# Side-chain swaps in a nanobody directed at a cell division inhibitor

The target was the cell division inhibitor from Aureicoccus marinus: MTIYHIESRLYLPISVHEAWDFLSSPANLLKITPSKVKFSMLQPKEEGFYEGQVFVYQLSPLPGFTTRWVSEISTIKPKEYFIDIQLAGPYKLWHHQHQIHPVDEGVEIRDLVHYALPMGLLGKLAQSLFIKKQLLETFRYREDKLKGFFGSLAGHKSHLTIQPLKTNG

The starting nanobody, numbered sequentially along its chain, was: EVQLVESGGGLVQTGDSLRLSCAASGSDVSFNSMAWFRQAPGKQRELVARVMRDGSTKYADFAKVRFTISRDTAKQTVYLQMSSLRPEDTAVYYCAVIFREQQYWGQGTQVTVSS

Predicted starting complex, target first:
């Protein structure tokens, strides 16, 4: 099973509190997701953000194709990080860390994703032709929207990569 | 649709044990992911334990030692065995199931632990 690693680092001129409040609100996820995928949250209906909480999203990344994604917030360390994992959806593995790191005059928003695709060789082909590009576009859009909301932090350069995970052993 | 009915709650004393049950009906959810959550007055709802489709389990830190989730697939029932209960375990306990990529909730059962 090939595991891919997404790393995104983005620098915003806001406080840790402001970053946490934005990122820990599921409604804000919709504001930073490309509209063409028609991303919406079906559950929960109640407000809250807690460990074990399940979110059900619907998305239509291609015309005529609608899928659901069931995610659990597995770990919350307030104002430092939270982790969501896929319970049901299109990936074989999805583990996403949302980290907030203070820096001079702002924060670094760090996204670390480990994912795996189903279907072995077909998954590797889909990765090289479609999935990697779609994920890069999604994270670029997320980056652009966050800069649009909060501005950019001078003297820092954003970073976004998707690579196969390499082992040392 | 799927319906969940919790039972087994009540008033107990510190140190007591309770077994909660959650019976599912209306659809076949014998192997679906099922979970117990709880919500104390003035607090957010929190996961207590989850049993996955493959039978694996996950526990919140506060529950790892004192609580056990188990499943009877023939009865479509999930259990939460709670031991060494403390006043801070006082809450409404909710059952949930993930079915057809959606989460459904039961009505909840009250557990009250007195000093």
């Amino acid at each position: 099973m090939t595991i891919y690693h997404i790393e995104s680092r983005l620098y915003l001129p806001i406080s840790v509190h402001e970053a946490w409040d934005f990122l820990s609100s599921p409604a804000n996820l919709l504001k930073i997701t490309p509209s063409k995928v028609k991303f919406s949250m079906l559950q929960p209906k109640e407000e809250g953000f807690y460990e074990g909480q399940v979110f059900v999203y619907q998305l239509s990344p291609l015309p005529g194709f609608t899928t659901r994604w069931v995610s659990e917030i597995s770990t919350i360390k307030p104002k430092e990080y939270f982790i969501d994992i896929q319970l049901a959806g299109p990936y074989k593995l999805w583990h996403h860390q949302h980290q907030i790191h203070p820096v001079d005059e702002g924060v670094e928003i760090r996204d670390l994703v480990h994912y795996a695709l189903p279907m072995g060789l077909l998954g590797k082909l889909a990765q090289s032709l479609f999935i990697k590009k779609q994920l890069l576009e999604t994270f670029r859009y997320r980056e652009d929207k966050l800069k649009g909301f909060f501005g950019s932090l001078a003297g820092h350069k954003s970073h976004l990569t998707i690579q196969p995970l390499k082992t040392n052993g | 649709e799927v319906q969940l009915v919790e039972s087994g709650g009540g008033l107990v004393q510190t140190g007591d044990s309770l077994r909660l049950s959650c019976a599912a009906s209306g659809s076949d959810v014998s192997f679906n992911s099922m979970a117990w959550f709880r919500q104390a007055p003035g607090k957010q709802r929190e996961l207590v334990a989850r049993v996955m489709r493959d039978g694996s389990t996950k526990y919140a830190d506060f529950a790892k030692v004192r609580f056990t989730i188990s499943r009877d697939t023939a009865k479509q029932t999930v259990y939460l065995q709670m031991s060494s209960l403390r006043p801070e375990d006082t809450a409404v306990y909710y059952c949930a199931v993930i079915f057809r990529e959606q989460q459904y909730w039961g009505q909840g059962t009250q557990v009250t632990v007195s000093s």

All structures and outcomes described here were computed rather than measured, and came from assessing the interface in predicted complexes.

(1) The first trial made R50Q+Q103R in the starting design, the initial parent. Binder R50 had formed a salt bridge with target E72 and a hydrogen bond to the target G52 backbone, while binder Q103 had contacted target Q43 and V54. Following these swaps, the nanobody was predicted to bind far less tightly. No reliable pose emerged, so loss of the salt bridge was only a possible cause, and the parent was kept.

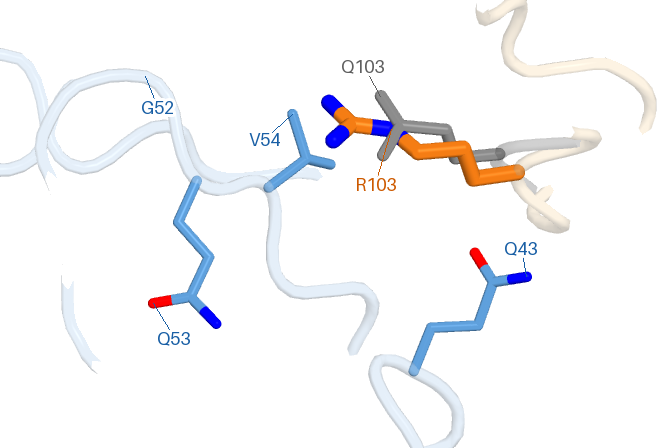
Q103R overlaid on the parent's pose near target Q43 and V54, with the old side chain gray, the new one orange and target residues blue. In every panel, a dashed line is a polar contact in that particular model; the text goes by what most predictions agree on, which may be fewer bonds.

(2) E101Q+Q103G altered two binder CDR3 residues. E101 had lain against target R68 and V70, and Q103 against target V54. Set against the parent, the variant was far inferior in modelled binding. It could not be placed with confidence, perhaps because a charge near R68 was lost or because glycine loosened the loop.

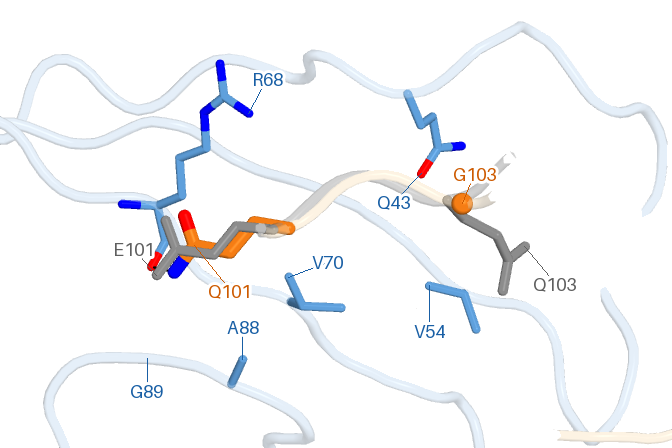
E101Q+Q103G with target Q43, V54, R68 and V70.

(3) R50K+I98V changed the binder arginine paired with target E72 and the isoleucine resting on target V70 and L87. In the prediction, the pair seemed to hurt binding severely. The binding geometry was uncertain. Both swaps preserved chemical class, which suggested that reach or shape mattered at one position or both.

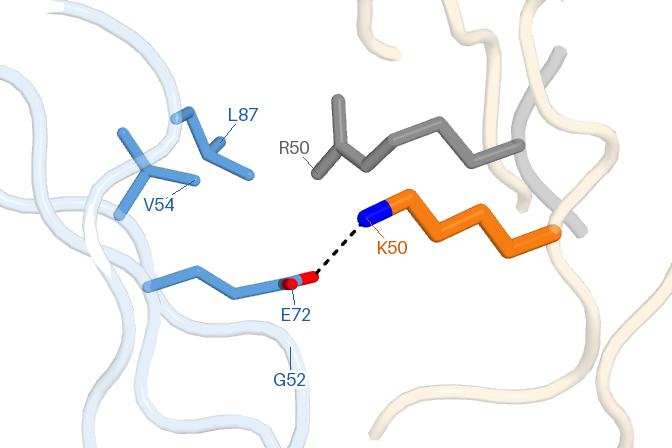
R50K with target G52, V54, E72 and L87.

(4) S33Y+E101F replaced binder S33, a CDR1 residue without a steady contact, and binder E101, whose backbone had hydrogen-bonded to target R68. Relative to the parent, the predicted interaction was far stronger, and this variant became the parent. Y33 packed against target V54 and L87, and F101 against target R68, V70 and A88. The rings probably buried enough nonpolar surface to outweigh the loss of polar links, including those from binder K58 to target E72 and binder Q102 to target R68. Neither swap could be credited alone.

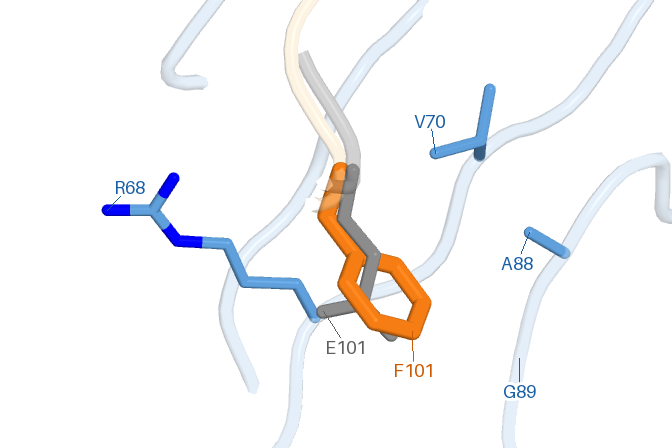
E101F with target R68, V70, A88 and G89.

(5) F101I+Q102E exchanged the binder ring on target R68, V70 and A88, along with a glutamine that had grazed target Q43, V56 and R68. In silico, affinity fell sharply. With no dependable pose, the contacts offered no explanation.

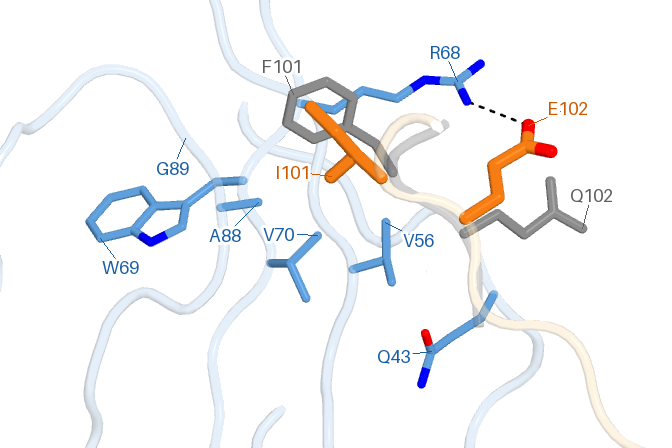
F101I+Q102E with target Q43, V56, R68, V70 and A88.

(6) K58L+F101Q replaced the same ring and binder K58, which in this parent lay against target S74 and hydrogen-bonded to its backbone. The resulting binder was expected to hold the target less tightly. L58 made only glancing contacts, Q101 kept target R68 and V70 but not A88, and binder Q44 lost its hydrogen bond to target F49. Leucine's inability to donate a side-chain hydrogen bond and the smaller footprint at 101 may both have contributed.

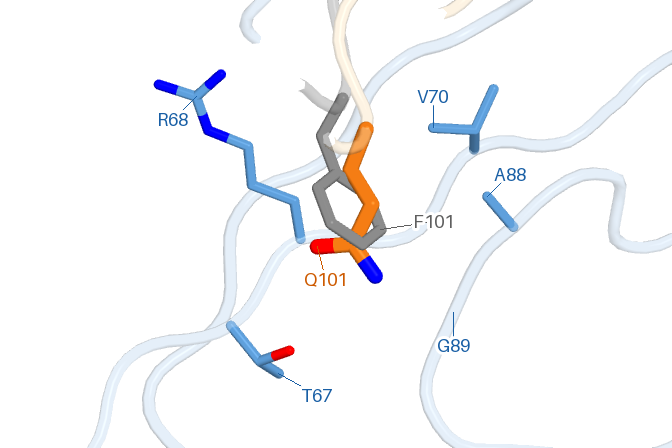
F101Q with target R68, V70 and A88.

(7) M52V+R100S changed binder M52, which had rested on target L87, and binder R100, which had skimmed target R68. Computed binding was much inferior to the parent's. V52 scarcely reached L87, S100 had no stable contact, and binder Q103 lost its backbone hydrogen bond to target Q43. Valine was plausibly too short to stand in for methionine, although the serine may also have shifted CDR3.

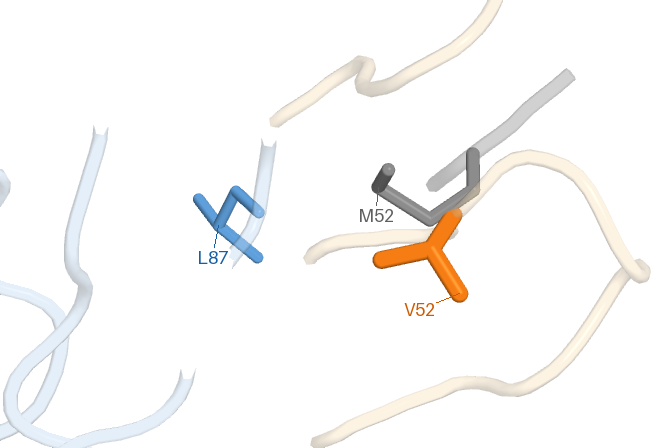
M52V with target L87.

(8) K58H+Q102Y swapped the binder lysine on target S74 and the glutamine at the fringe of target Q43, V56 and R68. The change appeared very harmful to predicted binding. No trustworthy pose was obtained, leaving it open whether either ring could be accommodated.

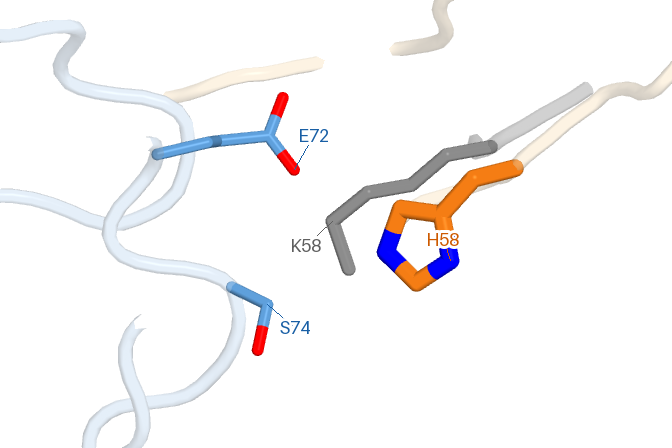
K58H with target E72 and S74.

(9) I98M+R100Y replaced binder I98, by then seated on target V54 and L87, and binder R100, in marginal contact with target R68. The swaps made the modelled interaction far weaker. M98 only brushed target V54, V56 and V70, and Y100 remained peripheral. Binder Q103 lost its contacts with target Q43 and V54, and binder Q44 its packing against target Y50. Branched isoleucine may have seated the interface in a way that flexible methionine could not.

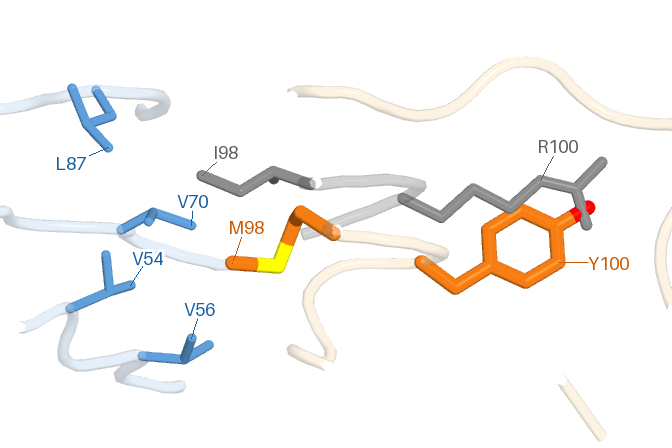
I98M+R100Y with target V54, V56, V70 and L87.

(10) Y33K+F101L exchanged two binder rings, the first on target V54 and L87 and the second on target R68, V70 and A88. Calculated affinity dropped steeply. K33 kept L87 and hydrogen-bonded to its backbone but lost V54, whereas L101 retained phenylalanine's partners. Binder Q102 regained its bond to target R68, and binder K58 stopped packing against target S74. The added hydrogen bonds apparently could not replace broad aromatic packing.

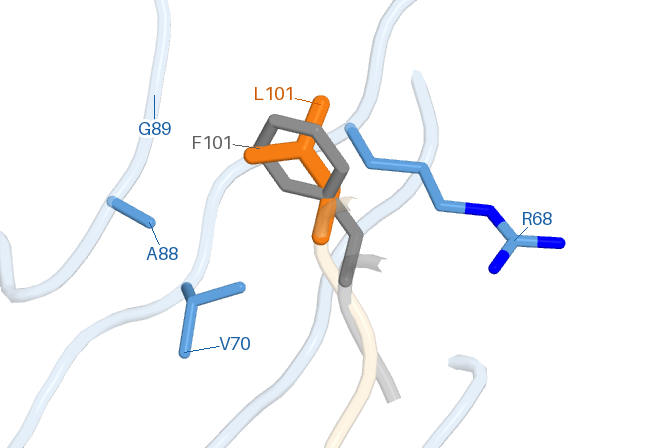
F101L with target R68, V70, A88 and G89.

(11) Y33F+R50Y altered the binder tyrosine on target V54 and L87 and the arginine paired with target E72. After these swaps, binding was predicted to be far looser. The nanobody adopted a different pose, with F33 on target L122, L125 and L129 and binder Y50 on target L129. Losing the salt bridge may have let a hydrophobic patch elsewhere compete with the original site.

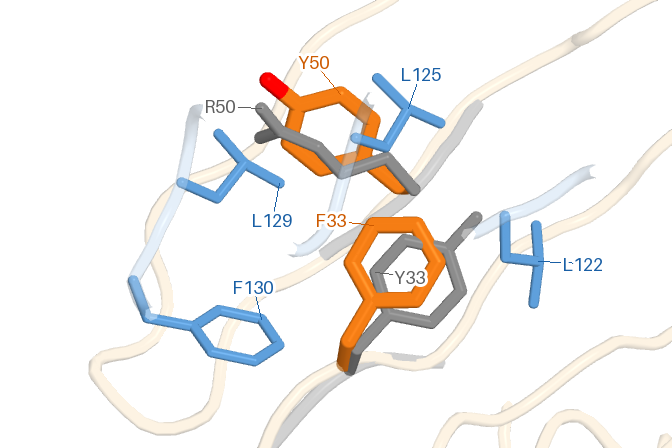
Y33F+R50Y, with the parent overlaid on the variant's pose near target L122, L125, L129 and F130.

(12) M52V+K58H changed the binder's CDR2 contacts with target L87 and S74, respectively. Compared with the parent, the variant proved far inferior in computed binding. Its placement was unresolved. Each swap had already appeared in an unfavorable pair, consistent with a need for long side chains here, but neither was tested alone.

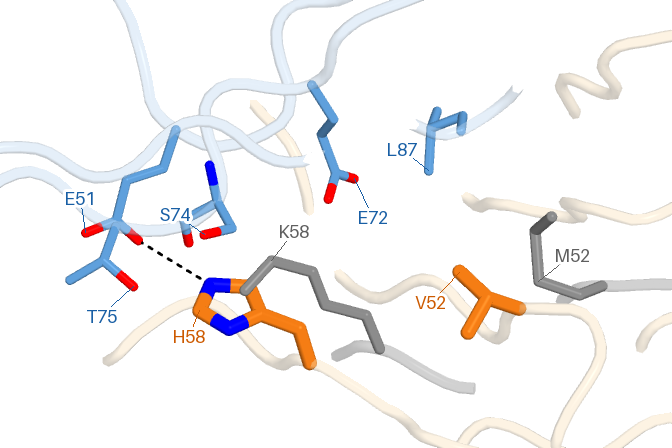
M52V+K58H with target E72, S74 and L87.

(13) M52L+F101N replaced the binder methionine on target L87 and the phenylalanine on target R68, V70 and A88. The pair seemed to impair modelled binding. L52 had no persistent contact, and N101 lost A88. Binder Q102 gained a hydrogen bond to target R68, but binder F37 left target G52 and binder Q44 lost its bond to target F49. Reduced coverage of L87 and A88 was a likely cause.

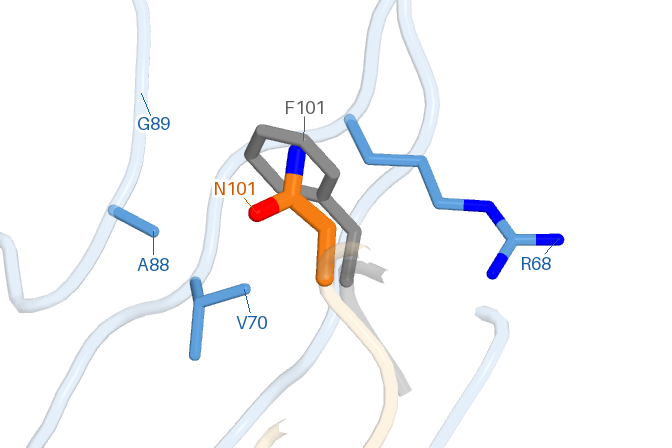
F101N with target R68, V70, A88 and G89.

(14) I98N+F101Y changed binder I98, on target V54 and L87, and binder F101, on target R68, V70 and A88. The predicted interaction became much weaker than the parent's. No convincing pose was found. A polar amide facing nonpolar residues was a plausible liability, though the added hydroxyl could not be ruled out.

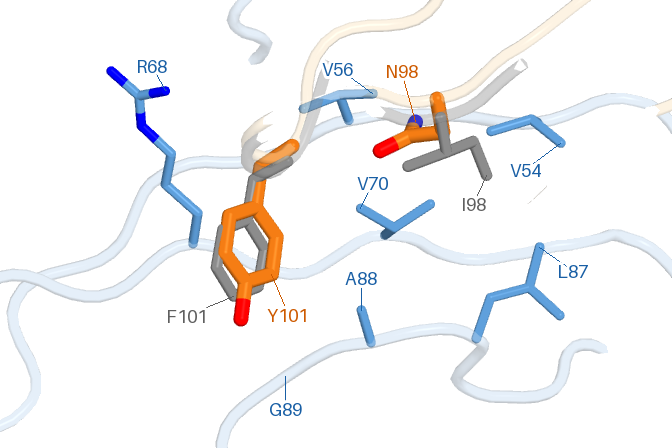
I98N+F101Y with target V54, R68, V70, L87 and A88.

(15) Y33R+R50F swapped the binder ring on target V54 and L87 and the charged partner of target E72. In silico, affinity was greatly reduced. The complex could not be modelled reliably, but in the parent's geometry a charge would have faced nonpolar surface and a ring would have faced a carboxylate, both probably poor matches.

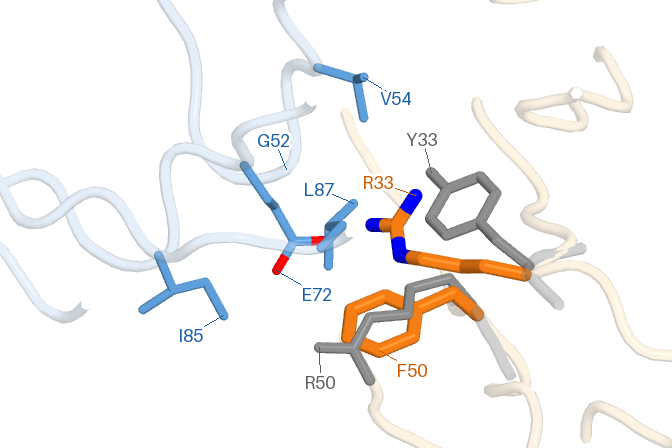
Y33R+R50F overlaid on the parent's pose near target V54, E72 and L87.

(16) R100Q+Q103L replaced binder R100, which had lightly touched target R68, and binder Q103, which had lain on target V54 and bonded through its backbone to target Q43. Following these swaps, the nanobody was predicted to bind more tightly, and it became the parent. Q100 and L103 kept the same partners, so the contacts alone did not explain the gain. Leucine may have suited V54 better, or removing a positive charge may have eased repulsion from R68.

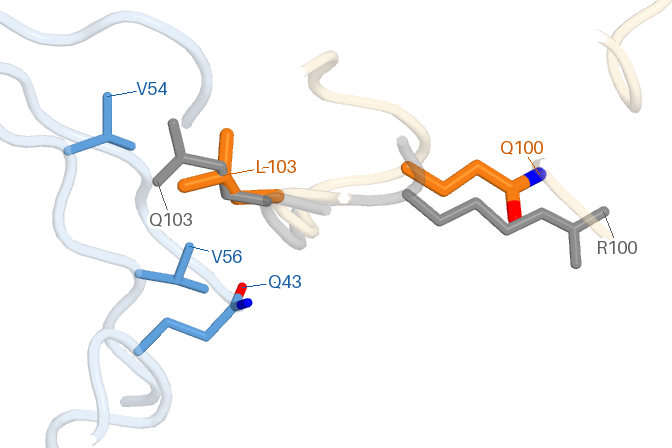
R100Q+Q103L with target Q43, V54 and V56.

(17) Y33L+L103Q changed binder Y33, on target V54 and L87, and binder L103, on target Q43 and V54. Set against the new parent, the variant was far inferior in predicted binding. It yielded no credible pose. Because earlier parents had accommodated Q103, suspicion fell more on Y33L, although its effect was not isolated.

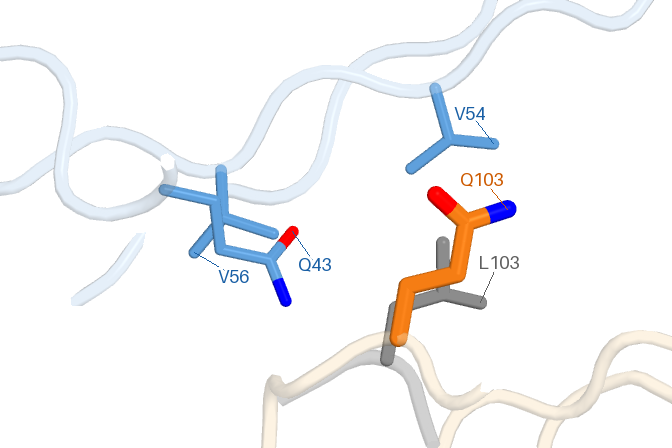
L103Q with target Q43, V54 and V56.

The best design came from trial 16 and carried S33Y+R100Q+E101F+Q103L. Its interface was modelled with confidence, and it was predicted to bind far better than the starting nanobody.

Its sequence was: EVQLVESGGGLVQTGDSLRLSCAASGSDVSFNYMAWFRQAPGKQRELVARVMRDGSTKYADFAKVRFTISRDTAKQTVYLQMSSLRPEDTAVYYCAVIFQFQLYWGQGTQVTVSS

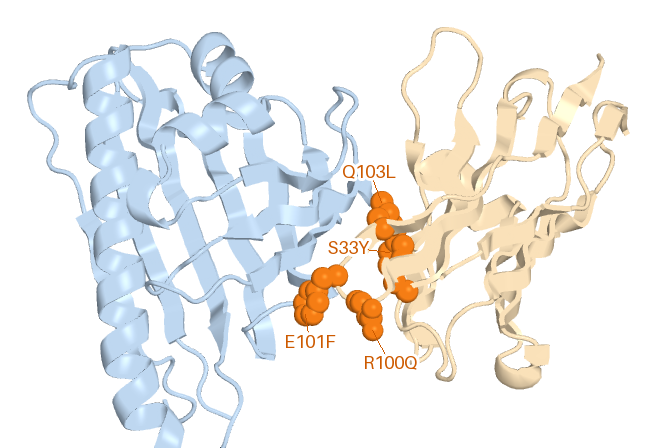
The final complex, with the target pale blue, the binder pale orange and the side chains changed from the start shown as orange spheres.

Overall, the predictions favored nonpolar coverage of target V54, V70, L87 and A88. On the binder, this meant aromatic rings at Y33 and F101, branched I98, long M52, and L103 accompanied by neutral Q100. The favored polar contacts were a salt bridge from binder R50 to target E72, a hydrogen bond from binder K58 to the target S74 backbone, and another from the binder backbone at 103 to target Q43. Binder framework residues F37, Q44 and L47, which were never varied, covered target G48, Y50 and G52.

The predictions disfavored replacing binder R50, even with lysine, shortening binder residue 52 or 58, substituting I98, and giving up either ring. Because every trial combined two swaps, these preferences were firmer for the pairs than for any single position.